Swaps in a minibinder against ribosomal RNA large subunit methyltransferase H

The surface that the binder covered on this bacterial enzyme, ribosomal RNA large subunit methyltransferase H, was formed by two helices and an adjoining loop. Its middle was rich in phenylalanine, methionine and other nonpolar side chains, with charged residues along the rim. The structures and the effects of all swaps were derived by computation, and none was measured in an experiment.

Target sequence: MMKILILQVGKTKEKPYQEIEAEFLKRLKPLASVEKATIETSNQEMENQVLSTKIAKISHKTKGEYFIVALDCSGKAFSSEELANFLLQKRDQDSGKIAFVIGGPHGFTPPTLQQADLILSLSKMTFTHQMVRLFLLEQMYRAFTILAHKKYHY

Starting sequence of the 68-residue binder: EFIFNLFSPGPWDASDEKLAKLFIEIFRSNGFNVVVLEEKRDPKGWFQQLRISPRDEDEEEEEEEEEQ

A model of the two together, with the target as the first chain:
Amino acid sequence: MMKILILQVGKTKEKPYQEIEAEFLKRLKPLASVEKATIETSNQEMENQVLSTKIAKISHKTKGEYFIVALDCSGKAFSSEELANFLLQKRDQDSGKIAFVIGGPHGFTPPTLQQADLILSLSKMTFTHQMVRLFLLEQMYRAFTILAHKKYHY
Amino acid sequence: EFIFNLFSPGPWDASDEKLAKLFIEIFRSNGFNVVVLEEKRDPKGWFQQLRISPRDEDEEEEEEEEEQ
């Protein structure tokens, strides 16, 4: 079973966001081992320093086993099928451990972004970091359902 | 603009309806215009497609004339 870590800045405080996140985590539970880790800091520079330190601990390039995906609007856009194929490849060819990193309100500093193995864009529009979390969960659910069922709607 | 698709591979249930409503609420509360483009309900899957666009008040002008 794949192991997914979602590394995020700040807790989810608003009820509508909490409800969506909870529902997708429930739906993902039979499909993958999904964990969240939350970083809470008071400013952007400290946020990125803590993120960078955490990434360095878990990255397959250093001491850990995780493939690091940073979510940033400058990244590559994947279709649902491309995301599904990416997940399949990491499950079959690697440790099956992926960390999705979501920055704070001000995004990533360049050094932190450079630690990523892949920079992924979920939208061409700029959305809040809280909305990006929802999009990630929805997109992962769709991708895993593609892998589990190999179905399309017409 | 941005096209958002919400998909469920099983029969439509209360959890799917709740998700659909919550996403619309979240987009609108963040100042986006939301238009439902398509909904499809099927025992084997459910799908909702939304068009999400910035509010057109001060940022960008569309071709349609509001005052006309």

The binder's first helix laid L19, L22, F23, I26 and F27 across the nonpolar middle. From its first strand, F2 and F4 reached the target's F127 and F135, respectively, while its loop residue F32 lay against the target's M125, F127 and M131. At the rim, binder D16 and K18 formed salt bridges with target R27 and E19. Every swap below was made in the binder, and each round was compared with the parent sequence, meaning the best design up to that point.

Round 1 combined L22A, F23L, F27Y and K44R, and the predicted effect on binding was strongly unfavorable. The variant could not be placed reliably on the target. In the parent, L22 had covered the target's P16, E19 and I20, F23 its I20, F24 and L134, and F27 its F127, M131 and F135, while K44 had no lasting contact. Shrinking two nonpolar side chains and adding a hydroxyl to a third plausibly spoiled the fit, but their shares could not be separated.

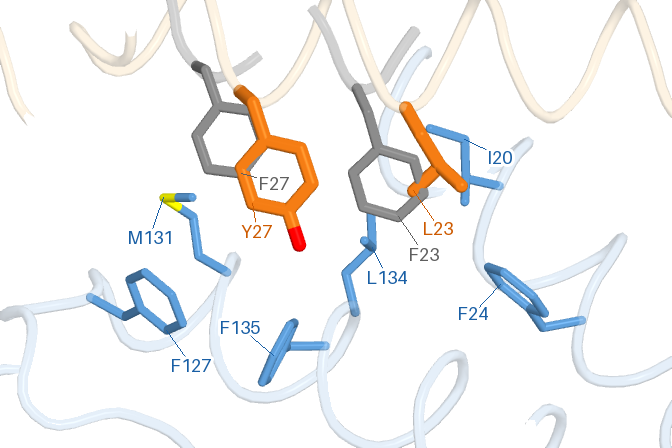
F23L and F27Y near target I20, F24, F127, M131, L134 and F135, with old side chains in gray, new ones in orange and target residues in blue. The close-ups each come from a single predicted structure, whose polar contacts are dashed; some don't hold up in repeat predictions, and the text doesn't count them.

In round 2, the F4L variant showed greatly reduced predicted binding. The phenylalanine on the first strand had rested against the target's F135, whereas leucine kept no consistent contact, and binder P9 also came away from target Y141. The shorter side chain probably could not reach far enough to hold the strand against the target.

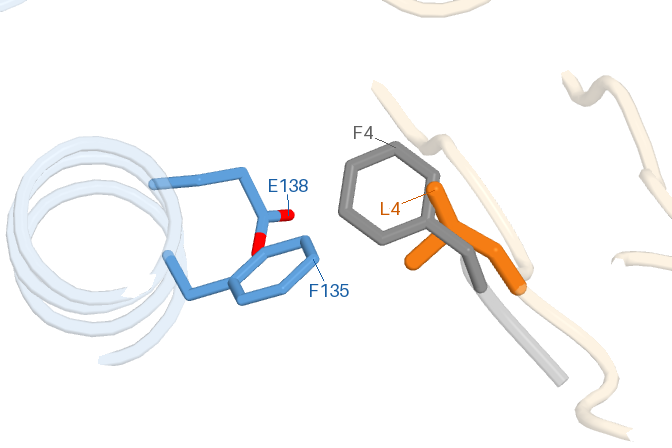
F4L beside target F135 and E138.

Grafting F32Y onto the parent sequence in round 3 left its predicted grip about the same. Tyrosine preserved the loop's packing against target M125, F127 and M131, and its hydroxyl allowed a hydrogen bond to the backbone of target T126. Binder K18 meanwhile lost its packing against target E19. With no net advantage, the swap was not kept.

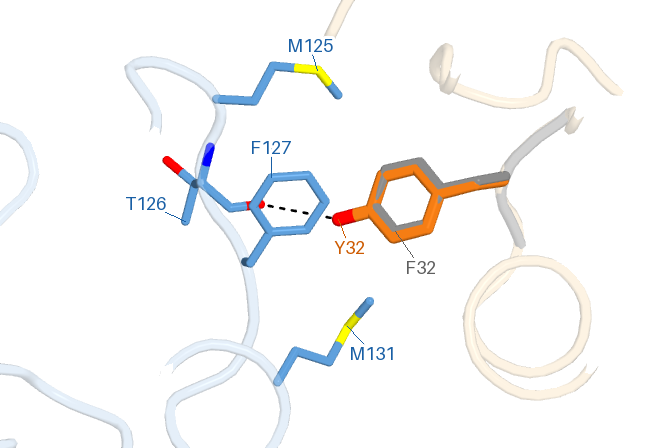
F32Y with target M125, T126, F127 and M131.

Round 4 made the swap F23I, which was computed to be highly unfavorable for binding. No dependable bound arrangement emerged. The original ring had sat among the target's I20, F24 and L134, and isoleucine, though also nonpolar, is smaller and branches close to the backbone. It probably could not fill the same space from this helix.

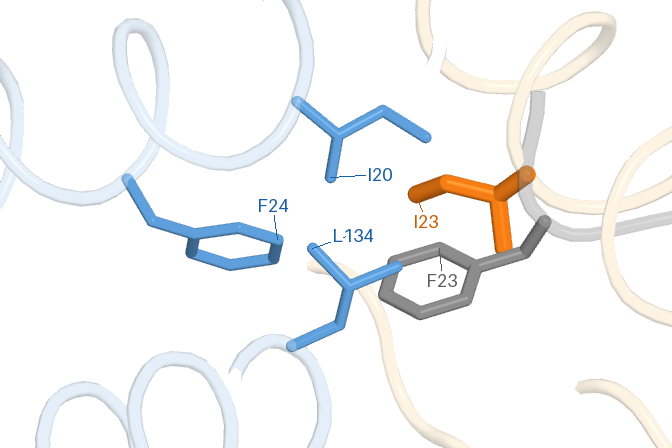
F23I among target I20, F24 and L134.

The variant of round 5, carrying F4L, F7Y, S15A and R41D, showed reduced predicted binding. Leucine at position 4 again failed to hold target F135, and alanine at position 15 gave up the serine's hydrogen bond to target R27. Y7 settled against target R142, which the phenylalanine had only grazed, while position 41 had no stable contact before or after. Binder K18 lost its packing on target E19. The drop was smaller than with F4L alone, so another swap may have compensated in part.

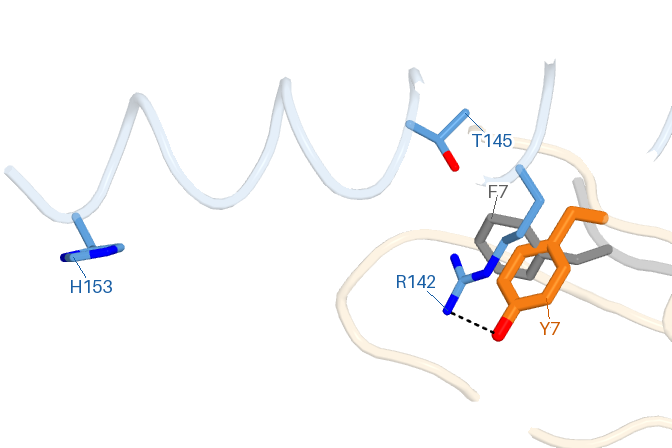
F7Y near target R142, T145 and H153.

Adding E1M in round 6 left the modelled grip essentially unchanged. Glutamate and methionine both merely brushed the target's M125, suggesting that the binder's first residue was too peripheral for this change to matter. The starting design remained the parent sequence.

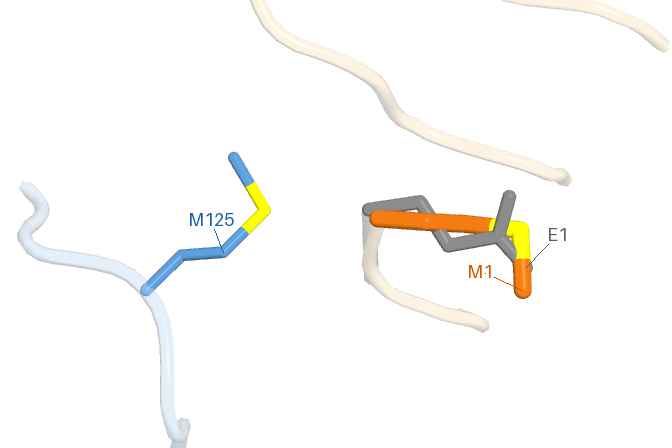
E1M next to target M125.

Round 7 tested F23L alone, with a strongly unfavorable predicted effect. The packing against target I20, F24 and L134 gave way to a complex with no reliable placement. Leucine suits a helix well, so this result and that of F23I together pointed to a need for the size and flat face of the ring. This swap alone could have accounted for the outcome of round 1.

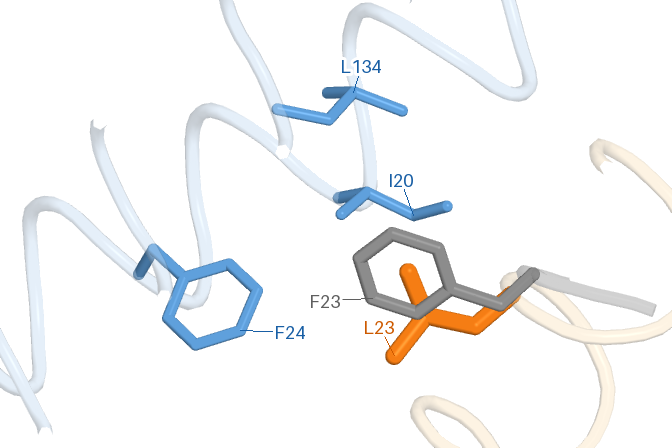
F23L among target I20, F24 and L134.

In round 8, the variant with F7W, F32Y, I52V and P54T showed improved predicted binding. On the first strand, tryptophan packed against target R142 where phenylalanine had made only glancing contact, and a broad indole ring is well suited to lying along an arginine. Y32 again hydrogen-bonded to the backbone of target T126, and binder F23 gained contact with target F135. V52 skimmed target M125 as isoleucine had, while T54 touched it more lightly than proline had. Since F32Y alone had been neutral, W7 was a plausible contributor, but it was never tested by itself. All four swaps entered the parent sequence.

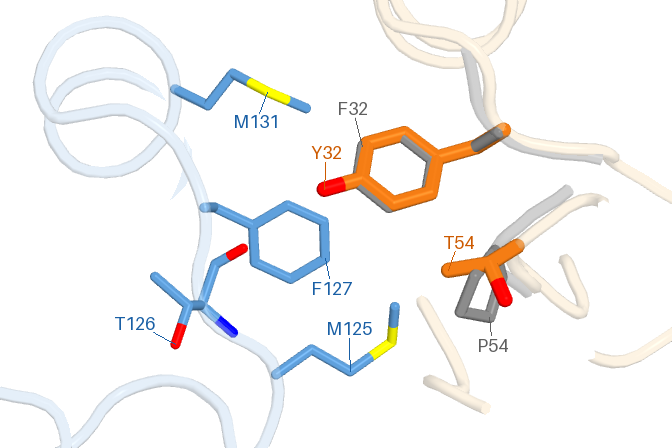
F32Y and P54T near target M125, T126, F127 and M131.

Grafting I26M onto this new parent in round 9 loosened its predicted grip. Methionine kept the helix in contact with target Y17 and M131 but traded P16 for L134. Binder F23 lost target F135, although binder W7 gained target T145. The longer, more flexible side chain may have reached inward and disturbed the neighboring ring, where the compact isoleucine had left it room.

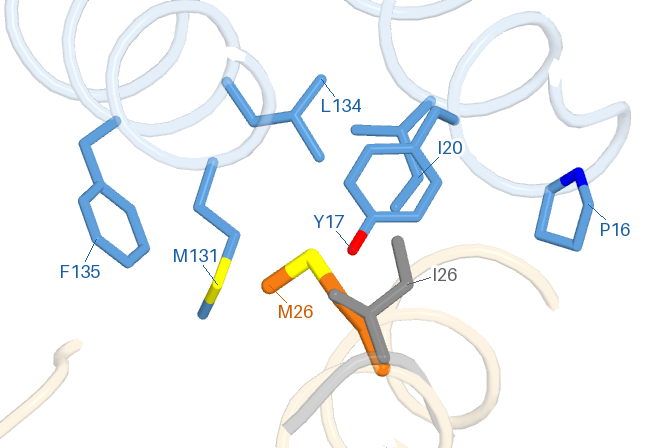
I26M with target P16, Y17, I20, M131, L134 and F135.

Round 10 brought together E1P, S15N, L19V and F23L, and the computed effect was very unfavorable. V19 retained target E23 and F24 but lost I20, while L23 retained only I20 from the phenylalanine's pocket. N15 did not reproduce the hydrogen bond to target R27, and P1 lost the faint touch on target M125. The binder also lost the K18 salt bridge, the I26 contact with target M131 and the F27 contact with target F127, though W7 reached target T145. Given round 7, F23L was the likeliest cause of this broad loosening.

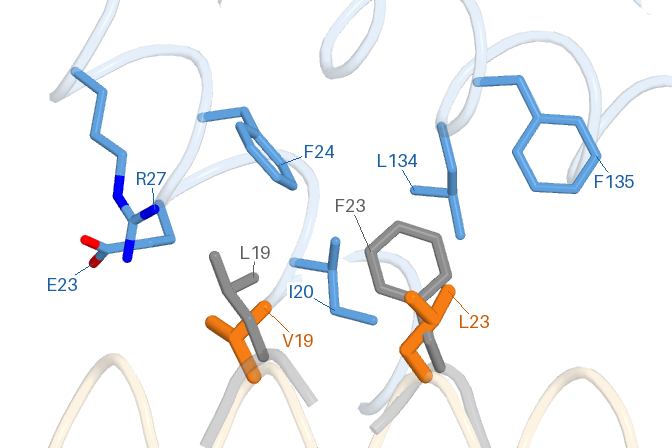
L19V and F23L with target I20, E23, F24, R27, L134 and F135.

The L6E variant of round 11 showed sharply reduced predicted binding. Leucine on the first strand had only lightly touched target F24 and E138. Glutamate formed a salt bridge with target R142, but it also pressed against the like-charged E138. Binder W7 gained target T145 and I146, and binder F23 shifted from target L134 toward E138, while binder P9 and F27 lost target Y141 and F127, respectively. Charge repulsion and the disturbed packing probably outweighed the new salt bridge.

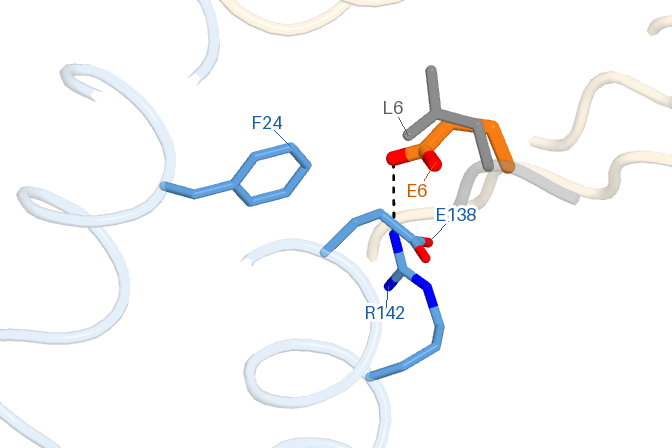
L6E with target F24, E138 and R142.

Introducing L6R, S8Y, L19K and L22Y in round 12 greatly weakened the predicted grip, leaving no trustworthy model of the complex. Binder L6 and S8 had been at the margins of contact, but L19 had packed against target I20, E23 and F24, and L22 against target P16 and I20. Charges in place of leucines and extra aromatic bulk could each have disrupted this surface, and no single swap could be blamed.

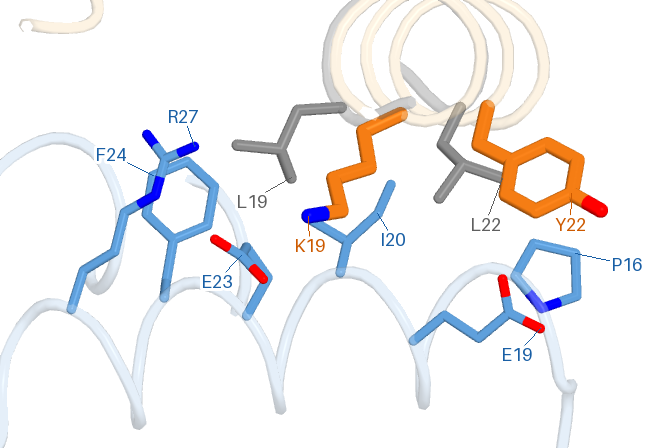
L19K and L22Y near target P16, E19, I20, E23, F24 and R27.

Round 13 combined N5A, L22F, E25D and I26V, with a severely unfavorable predicted effect. The binder's position was again uncertain. Its N5 and E25 had only grazed target E138 and P16, respectively, whereas L22 and I26 had sat together over target P16. Enlarging one and shortening the other may have broken that fit, although neither change was tested separately.

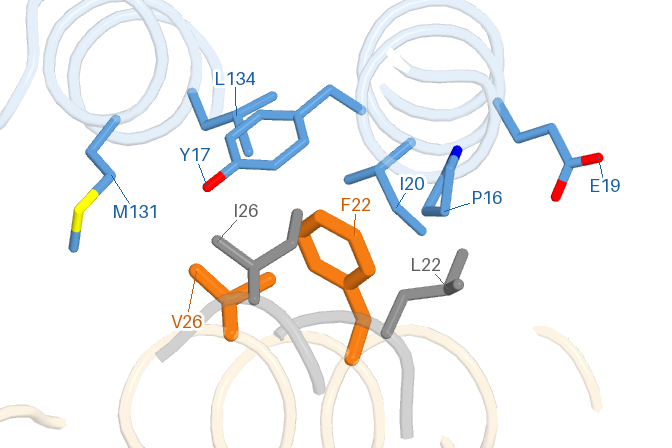
L22F and I26V near target P16, Y17, E19, I20, M131 and L134.

In round 14, the Q48L variant showed improved predicted binding and became the parent sequence. Neither glutamine nor leucine at this position on the third strand made steady contact with the target, so the contacts did not explain the gain. Leucine may have stabilized the binder's own sheet, but that was conjecture.

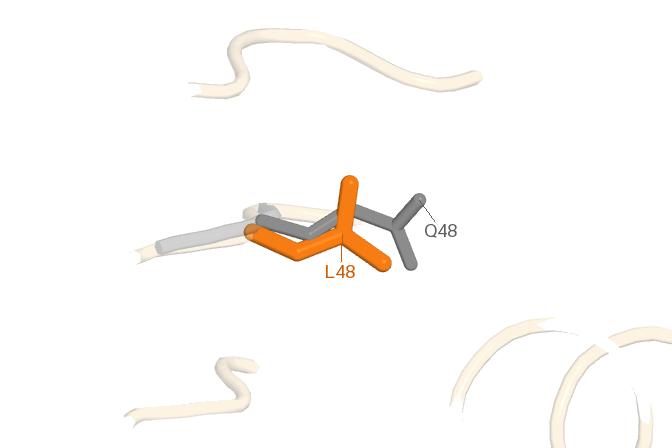
Q48L, with no target residue near enough to be drawn.

Grafting W7I, L19Y, I26Y and Y32M onto the parent in round 15 loosened its modelled grip drastically, and no convincing complex was obtained. In this parent, W7 had packed against target R142, Y152 and Y154, and Y32 against target M125, F127 and M131. The swaps removed both rings and put bulky tyrosines where binder L19 had met target I20 and F24 and binder I26 had met target P16, Y17 and M131. Lost packing and crowding were both possible causes.

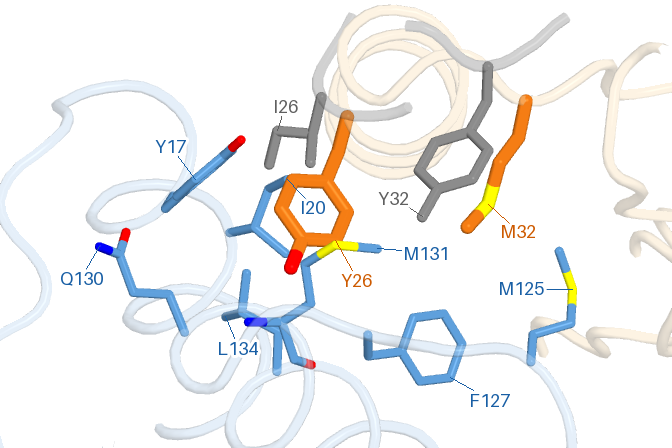
I26Y and Y32M near target Y17, I20, M125, F127, Q130, M131 and L134.

Round 16 made the swaps E1Q, L6Y, L19N and F23L, and the predicted effect was strongly unfavorable, with no settled binding position. Binder E1 and L6 had made only slight contact, but L19 and F23 had jointly covered target I20 and F24. Asparagine put a polar group on that patch, and F23L had already been very costly by itself, so the result said little about the other swaps.

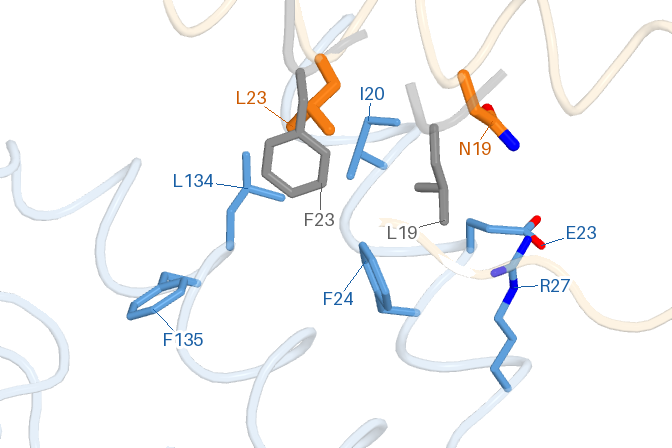
L19N and F23L near target I20, E23, F24, R27, L134 and F135.

The best design overall came from round 14 and carried F7W, F32Y, Q48L, I52V and P54T. It was predicted to bind better than the starting design, and its interface was modelled with confidence. In that model, binder D42 and F47 joined W7 against target Y154, with D42 also forming a hydrogen bond to it, while the hydrogen bond from binder Y32 to target T126 was not seen.

Final sequence: EFIFNLWSPGPWDASDEKLAKLFIEIFRSNGYNVVVLEEKRDPKGWFLQLRVSTRDEDEEEEEEEEEQ

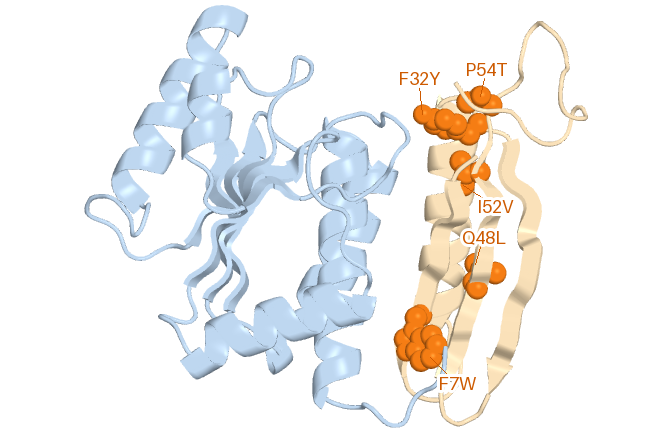
The whole final complex, with the target in pale blue, the binder in pale orange and the side chains that differ from the start as orange spheres.

For this target, the predictions most clearly favored phenylalanine at binder position 23, against target I20, F24, L134 and F135, and at binder position 4, against target F135. Isoleucine was preferred to methionine at binder position 26. The best design also kept L19, L22 and F27 on the helix and F2 on the strand, though the first three were changed only in groups and F2 not at all. Either phenylalanine or tyrosine served at binder position 32, over target M125, F127 and M131. Tryptophan at binder position 7, favored as part of a group, covered target R142, Y152 and Y154, and leucine at binder position 48 helped without direct contact. Polar partners stayed at the rim, with binder S15 and D16 facing target R27, K18 facing target E19 and N30 facing target Y17. The predictions argued against smaller aliphatic side chains at binder positions 4 and 23, against an acidic residue at position 6 beside target E138, and, less specifically, against reshaping several of the helix's nonpolar contacts at once.